# Nanobody design review: the DUF4258 domain-containing protein

A phenylalanine on a beta strand is the landmark of this site on the target, a DUF4258 domain-containing protein. The site also includes an acidic patch, a proline-glycine loop and a helix bearing basic side chains.

Target sequence: MSDLLPFPLSKKKALEIIRELSIGSERVFYSKHARSRMIEREITMPDVMECLRRGQVTDGPYQAPGGDWRFTISWFRAGSPLQIVGAIDVDEDGKYLVIVTTMQRER

Starting nanobody sequence: EVQLVESGGGLVQPGGSLRLSCAASGRTDNVHRMGWYRQAPGKGRELVAGIYVRPNQPGYADSVKGRFTISRDNAKNTLYLQMNSLRPEDTAVYYCAFVIIDRSDNEVEKYVYWGQGTLVTVSS

Predicted structure:
């Protein structure tokens, strides 16, 4: 655990990892729940990527029961904040992101 | 799908040792990570030690490094936690967890299976 990711994981370090992993899209994965919420709210994959690349961490990181690090990142979209709940985890190929859910208030 | 049963908890004096076991049954062929977690009264559950199946590397929380050792026996589907030099702050319910990840294209689903927990009390 600590040998692959810092323990504990700071907000500053988490954002660095998020920025690194969002340069491309091949290390960003989506839960089925996140994809459903994106369809429901008409949030596109480019919207998610812009939030990862430009947003600010507004909650977390907290270590989830599965060992991954959960965070919320927020960026302005269509007149209101888009919020993404994501997770940082590792596999044999390195670090990756999972988009756990998306939220956007209508205003 | 996966059932986990912990054993080996108990009452021990400071400086003592315990060995926890976690026997896994069911479908264990797609395990991403295994770990030991603990939860002290009034606190959240925290990761104590974990091991990735690939590259098969253990990791430890700073508070237990040098005192605890995680290991596994693949043939028996059993995860172990050797706890040495125990301290009162190690008192908690200890849980084992197996993490299974299903991945397809750009989608991922993560499943965490937990045991029932085993109580470790370190008290003089």
């Amino acid at each position: 655990m600590s040998d692959l990711l810092p323990f504990p994981l700071s907000k500053k370090k988490a954002l660095e990892i998020i920025r690194e992993l969002s340069i491309g899209s091949e290390r960003v994965f989506y839960s089925k729940h996140a994809r459903s919420r994106m369809i429901e709210r008409e949030i596109t994959m480019p919207d998610v990527m812009e939030c990862l690349r430009r947003g600010q961490v507004t909650d977390g990181p907290y270590q989830a029961p599965g060992g991954d690090w959960r965070f919320t990142i927020s960026w302005f979209r269509a007149g209101s904040p888009l919020q993404i709940v994501g997770a940082i985890d590792v596999d044999e190929d390195g670090k990756y992101l999972v988009i756990v859910t998306t939220m956007q208030r209508e205003r | 799908e996966v059932q986990l049963v912990e054993s080996g908890g108990g009452l021990v004096q400071p400086g003592g040792s315990l060995r926890l076991s976690c026997a896994a049954s069911g479908r264990t062929d797609n395990v991403h990570r295994m770990g030991w977690y603990r939860q002290a009264p009034g606190k959240g559950r925290e990761l104590v030690a974990g091991i990735y199946v690939r590259p098969n590397q253990p990791g430890y929380a700073d508070s237990v490094k040098g005192r605890f050792t995680i290991s596994r026996d693949n043939a028996k589907n059993t995860l172990y936690l050797q706890m040495n030099s125990l301290r009162p702050e190690d008192t908690a319910v200890y849980y084992c967890a197996f993490v299974i990840i299903d991945r397809s294209d750009n989608e991922v689903e993560k499943y965490v299976y937990w045991g029932q927990g085993t109580l470790v009390t370190v008290s003089s």

Every structure and binding change here is a computational prediction, with no measurement behind it. Numbering runs sequentially along each chain, without an antibody scheme.

In the starting design, which is the first lead, CDR3 pairs with the backbone of target Y30 and rests against target F29. CDR1 and CDR2 meet target D89, V90 and D91, while framework aromatics cover target P65.

## Design 1: E109P

Binder E109, in CDR3, lies against target K32 and hydrogen bonds to its backbone. Proline here is predicted to be severely damaging, and the nanobody can no longer be placed reliably. Proline restricts the backbone, so it may distort the neighbouring stretch that pairs with target Y30.

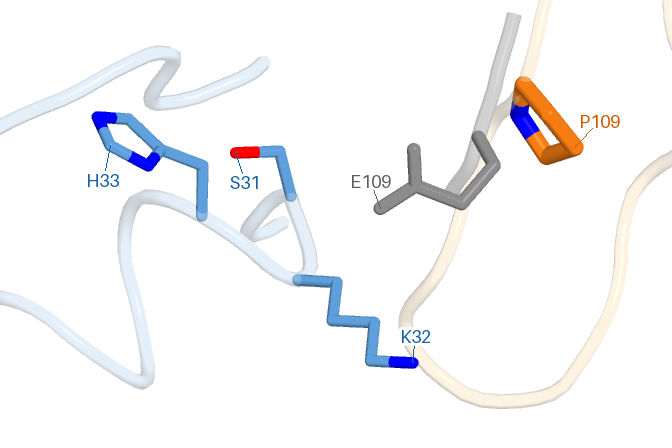
E109P beside target S31, K32 and H33, with the old side chain gray, the new one orange and target residues blue. The close-ups each come from a single predicted structure, whose polar contacts are dashed; the text follows the consensus of the predictions, so the two can differ.

## Design 2: G59S, R103S and N106W

G59 in CDR2 has no consistent target contact. In CDR3, R103 touches target F29 and forms a salt bridge with D91, though it sits near the like-charged R27. Binder N106 pairs with the backbone of target Y30 and hydrogen bonds to R35.

The predicted effect is negative, and no dependable pose emerges. Removing a salt bridge or crowding the paired strand could be responsible, but the mutations cannot be separated.

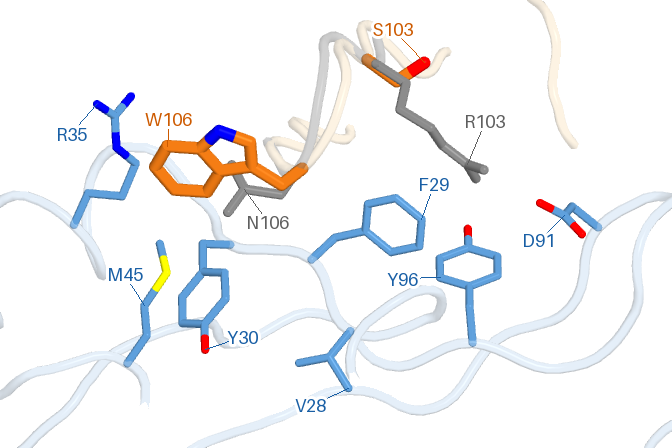
N106W and R103S, with target residues including F29, Y30, R35 and D91.

## Design 3: Y52F, R103K and E109Q

Y52 in CDR2 rests on target L4 and V90. Binder R103 meets target F29 and D91, and binder E109 meets target K32. These mutations are predicted to be tolerated, leaving the current lead in place.

F52 contacts target V90 and D91, K103 keeps the arginine's partners and adds target Y96, and Q109 only grazes target K32. Preserving the ring and the positive charge probably explains the even result.

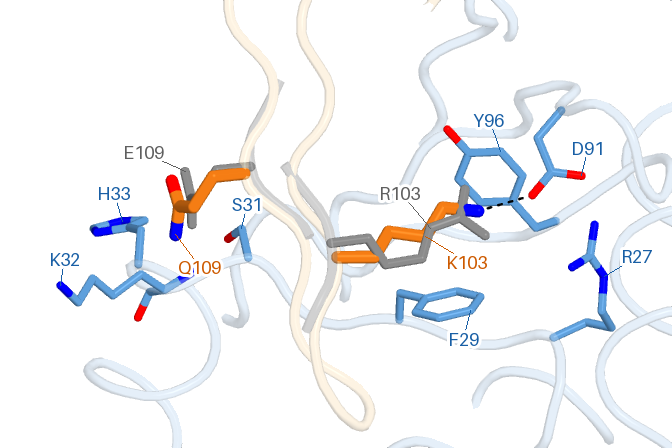
R103K and E109Q, with target residues including R27, F29, K32, D91 and Y96.

## Design 4: V99Y

V99 in CDR3 sits against target G66. Tyrosine has a negative predicted effect and leaves the binding pose uncertain. Glycine lets a partner approach the backbone closely, so there may be too little room for a large ring.

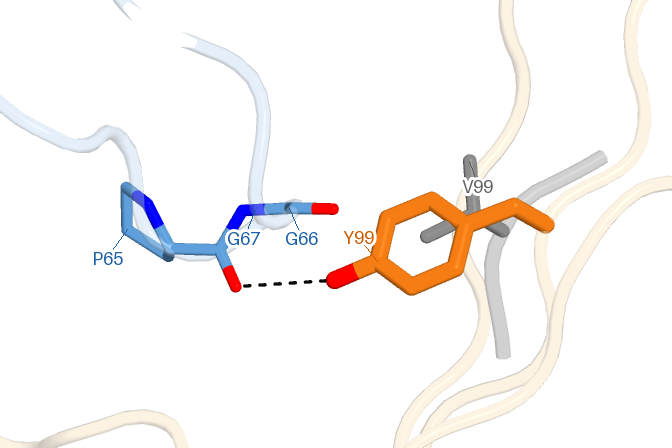
V99Y beside target P65, G66 and G67.

## Design 5: R33K, Y52K and R103A

R33 in CDR1 hydrogen bonds to the backbone of target G66 and forms a salt bridge with D89. Binder Y52 covers target L4 and V90, and binder R103 reaches target F29 and D91.

The combination is predicted to be damaging, with no trustworthy pose to inspect. Lysines might seem suited to an acidic patch, but plausibly fail to replace the aromatic packing and arginine contacts given up here.

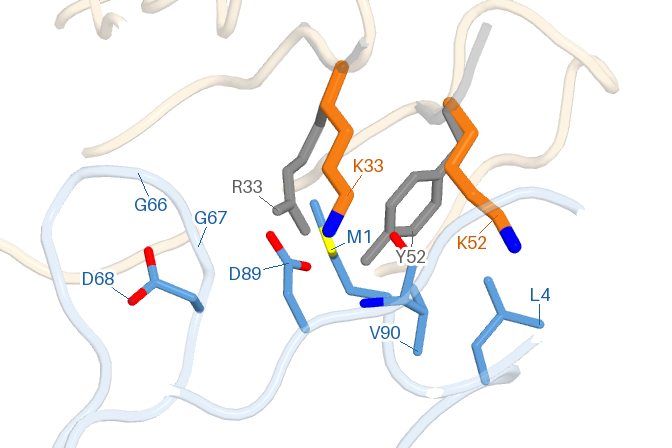
R33K and Y52K laid onto the earlier design's pose, with target residues including L4, G66, D89 and V90.

## Design 6: V108L

V108 in CDR3 pairs with the backbone of target Y30 while its side chain touches target F29 and V98. Leucine is predicted to be advantageous, and this design becomes the current lead.

L108 keeps those contacts and also reaches target Y96. Elsewhere, binder R33 gains a hydrogen bond to the backbone of target G67, as does binder Y52 to target D89. The longer side chain likely fills the hydrophobic patch better without disturbing the strand pairing.

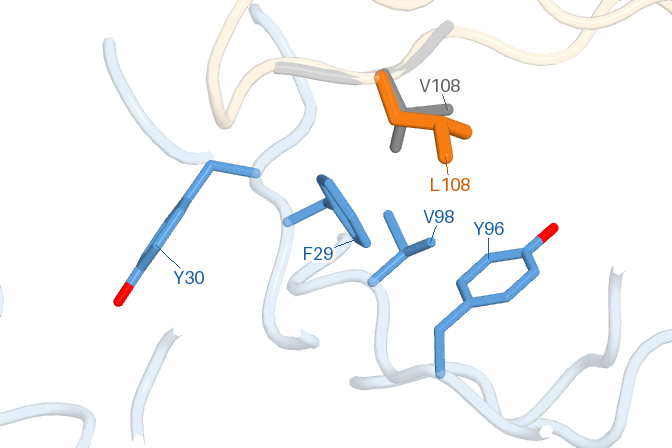
V108L with target F29, Y30, Y96 and V98.

## Design 7: P55L and E109D

P55 in CDR2 makes no lasting contact, while binder E109 touches target S31 and K32 and bonds to the K32 backbone. The predicted effect is positive, and both mutations join the current lead.

L55 now lies against target D91 and E92. D109 reproduces the glutamate's contacts, and binder R33 loses its bond to target G67. The added CDR2 surface is a plausible source of the gain, although the shorter, less flexible aspartate may also help.

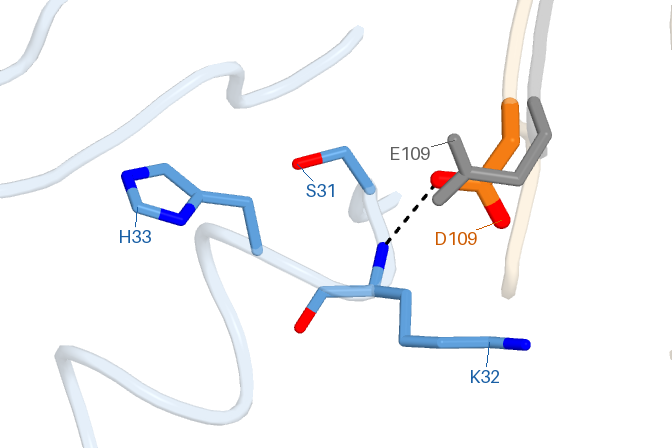
E109D beside target S31, K32 and H33.

## Design 8: E107T

E107 in CDR3 leans on target K32 and forms a salt bridge with R35. With threonine the predicted effect is neutral, so the current lead stands. T107 hydrogen bonds to target R35, suggesting that a small polar group serves about as well as a charge.

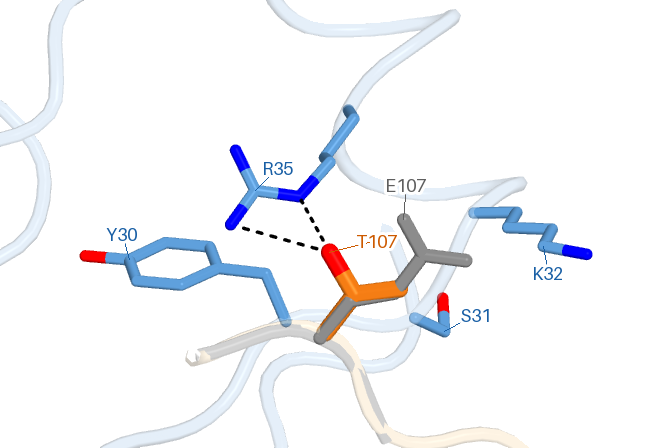
E107T with target Y30, S31, K32 and R35.

## Design 9: I101R, E107T and K110L

All three positions lie in CDR3. I101 brushes target Y96, and E107 engages target K32 and R35. K110 forms salt bridges with target D68 and D89, and both touches and hydrogen bonds to Y96. The set is predicted to be tolerated but is not carried forward.

R101 forms a salt bridge with target D91, T107 bonds to target R35, and L110 simply rests against target D68. The new charge pair may offset those lost, so this does not show that K110 is dispensable.

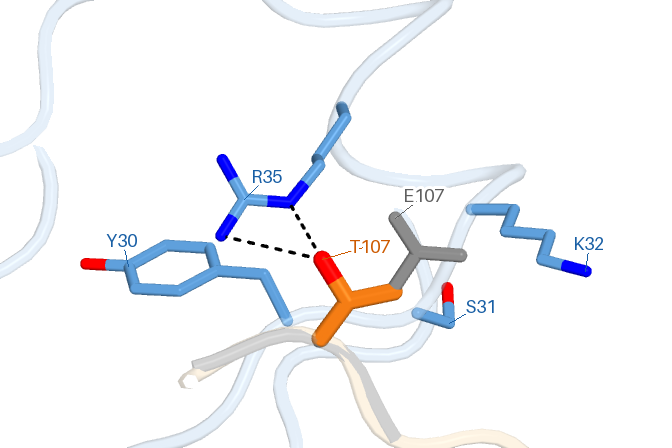
The E107T mutation of this set, near target Y30, S31, K32 and R35.

## Design 10: D29F, E107T and V112L

Binder D29, in CDR1, has no stable contact. In CDR3, E107 engages target K32 and R35, and V112 skims target G66. Together the mutations are predicted to be advantageous, and all three enter the current lead.

L112 settles against target P65 and T107 bonds to target R35, while the binder's new F29 still finds no steady partner. Binder H32 and Q57 gain contact with target D89 and L4, respectively. Since E107T alone is neutral, leucine against the proline ring is the likeliest explanation, though an indirect effect of D29F remains possible.

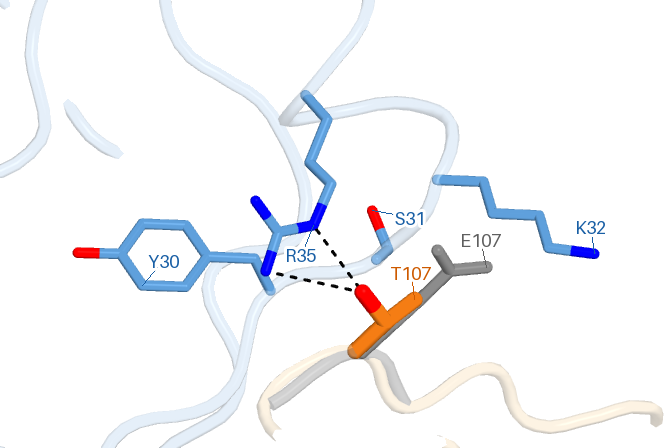
E107T in this combination, alongside target Y30, S31, K32 and R35.

## Design 11: R33N and R103F

In the current lead, binder R33 bonds to the backbone of target G66, and binder R103 lies on target F29 near R27. The predicted effect of replacing both is negative.

N33 keeps the backbone bond and F103 keeps the packing. However, framework Y37 shifts its hydrogen bond from target P65 to G66, and binder N106 loses its bond to target R35. These shifts, or reduced positive charge near the acidic patch, may account for the cost.

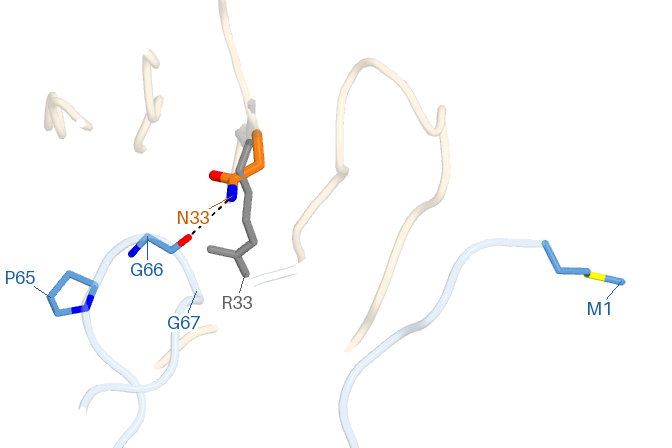
R33N with target M1, P65, G66 and G67.

## Design 12: H32D and R33W

In CDR1, H32 touches and hydrogen bonds to target D89, while R33 bonds to the backbone of target G66. This pair is predicted to be highly damaging.

D32 puts a negative charge beside target D89, and W33 contacts target G66 without the hydrogen bond. Binder Y52 loses its bond to target D89 and binder V99 leaves target G66, although binder R103 regains a salt bridge with target D91. Repulsion and added bulk probably both contribute.

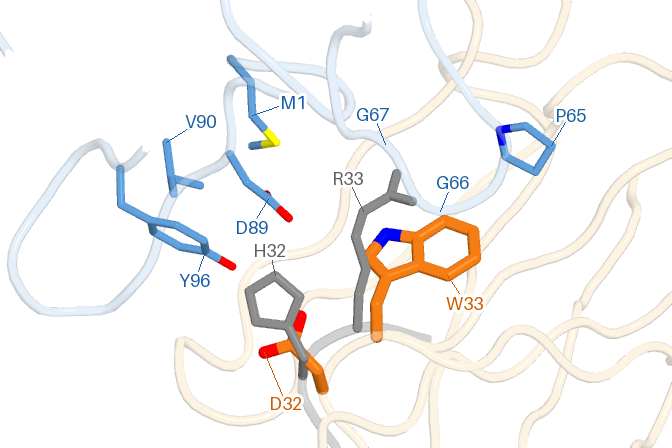
R33W and H32D, with target residues including P65, G66, D89 and V90.

## Design 13: D109W

Binder D109 nestles against target S31 and K32, bonding to the K32 backbone. For tryptophan, the predicted effect is negative.

W109 hardly reaches target K32. Despite some new contacts elsewhere, binder K110 parts from target Y96 and binder Q57 from target L4. Glutamine also has little contact here in the tolerated design 3, so the ring's bulk seems a better explanation than the lost bond alone.

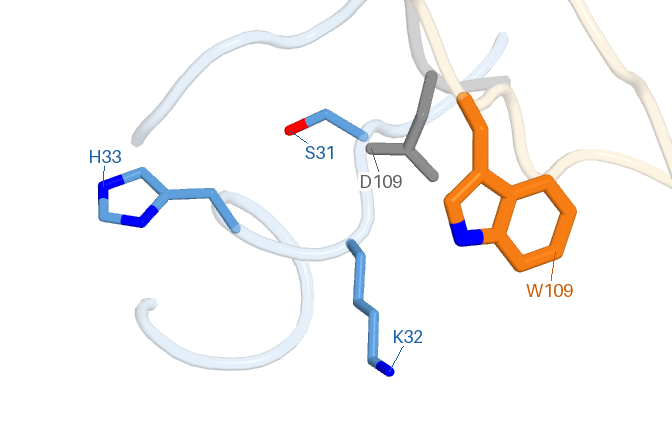
D109W beside target S31, K32 and H33.

## Design 14: Y52E

Binder Y52 covers target L4 and V90 and hydrogen bonds to D89. Glutamate is predicted to be damaging.

E52 makes only glancing contact with target M1 and V90, and binder L55 slips off target D91. Phenylalanine appears here in a tolerated design and lysine in a damaging one, so the position probably needs the ring's hydrophobic surface more than its hydroxyl.

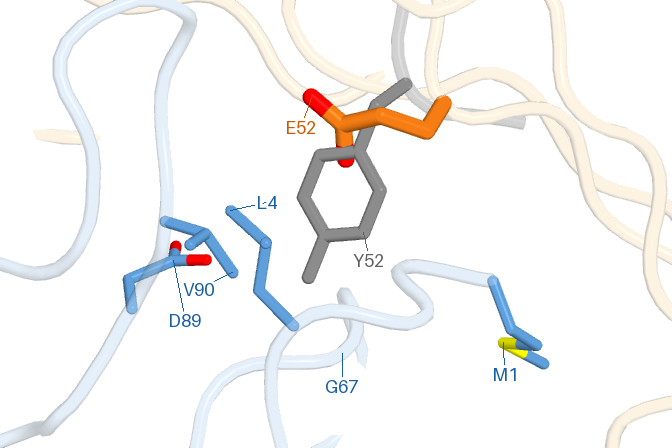
Y52E with target M1, L4, G67, D89 and V90.

## Design 15: D105F

D105 in CDR3 only brushes target F29. Phenylalanine is predicted to be tolerated, and the current lead is unchanged. F105 is just as marginal a contact, so this position likely sits too far out for a ring to add useful packing.

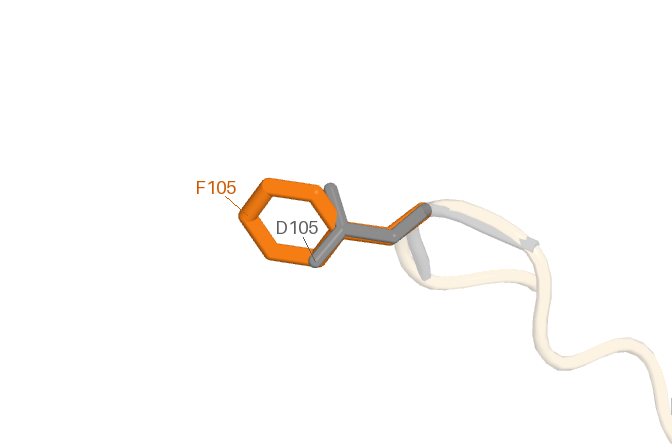
D105F, with no target residue close enough to be drawn.

## Design 16: D109H, K110I and L112T

Along CDR3, D109 contacts target S31 and K32, K110 engages target D89 and Y96, and L112 covers target P65. The predicted effect is strongly negative, and no reliable pose is found. Changing neighbouring anchors together may unseat this stretch of the loop, but no single mutation can be blamed.

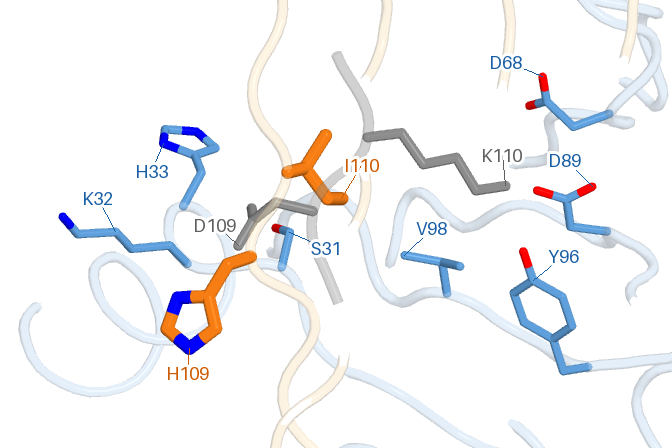
K110I and D109H, with target residues including S31, K32, D68, D89 and Y96.

## The final design and what the target favors

Design 10 is the best overall, carrying D29F, P55L, E107T, V108L, E109D and V112L. Its predicted binding is far better than that of the start, with moderate confidence in the modelled interface.

Final sequence: EVQLVESGGGLVQPGGSLRLSCAASGRTFNVHRMGWYRQAPGKGRELVAGIYVRLNQPGYADSVKGRFTISRDNAKNTLYLQMNSLRPEDTAVYYCAFVIIDRSDNTLDKYLYWGQGTLVTVSS

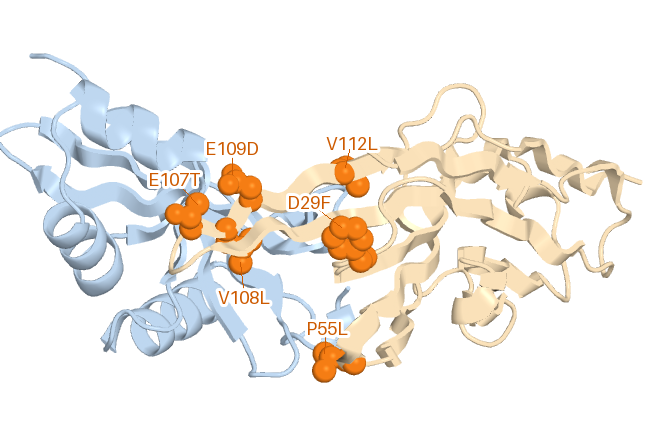
The whole final complex, with the target pale blue, the binder pale orange and side chains that differ from the start as orange spheres.

The predictions favor a CDR3 that pairs with the backbone of target Y30 through binder positions 106 and 108. Leucine at 108, against target F29 and Y96, is the only gain isolated to one mutation. Binder 107 accepts glutamate or threonine opposite target R35, and 109 suits a modest polar side chain such as aspartate.

Around the acidic patch, they favor hydrogen-bond donors and positive charge, as in binder H32, R33, R54 and K110. They also favor an aromatic ring at binder 52 over target L4 and V90. Leucines at binder 55 and 112 are supported in combination with other mutations, the latter joining framework Y37 and W114 around target P65.

On the binder, the predictions argue against proline or tryptophan at 109, tyrosine at 99 and glutamate at 52. With less certainty, because these come only in combinations, they also disfavor an acid at 32, a bulky residue at 106 and replacing R33.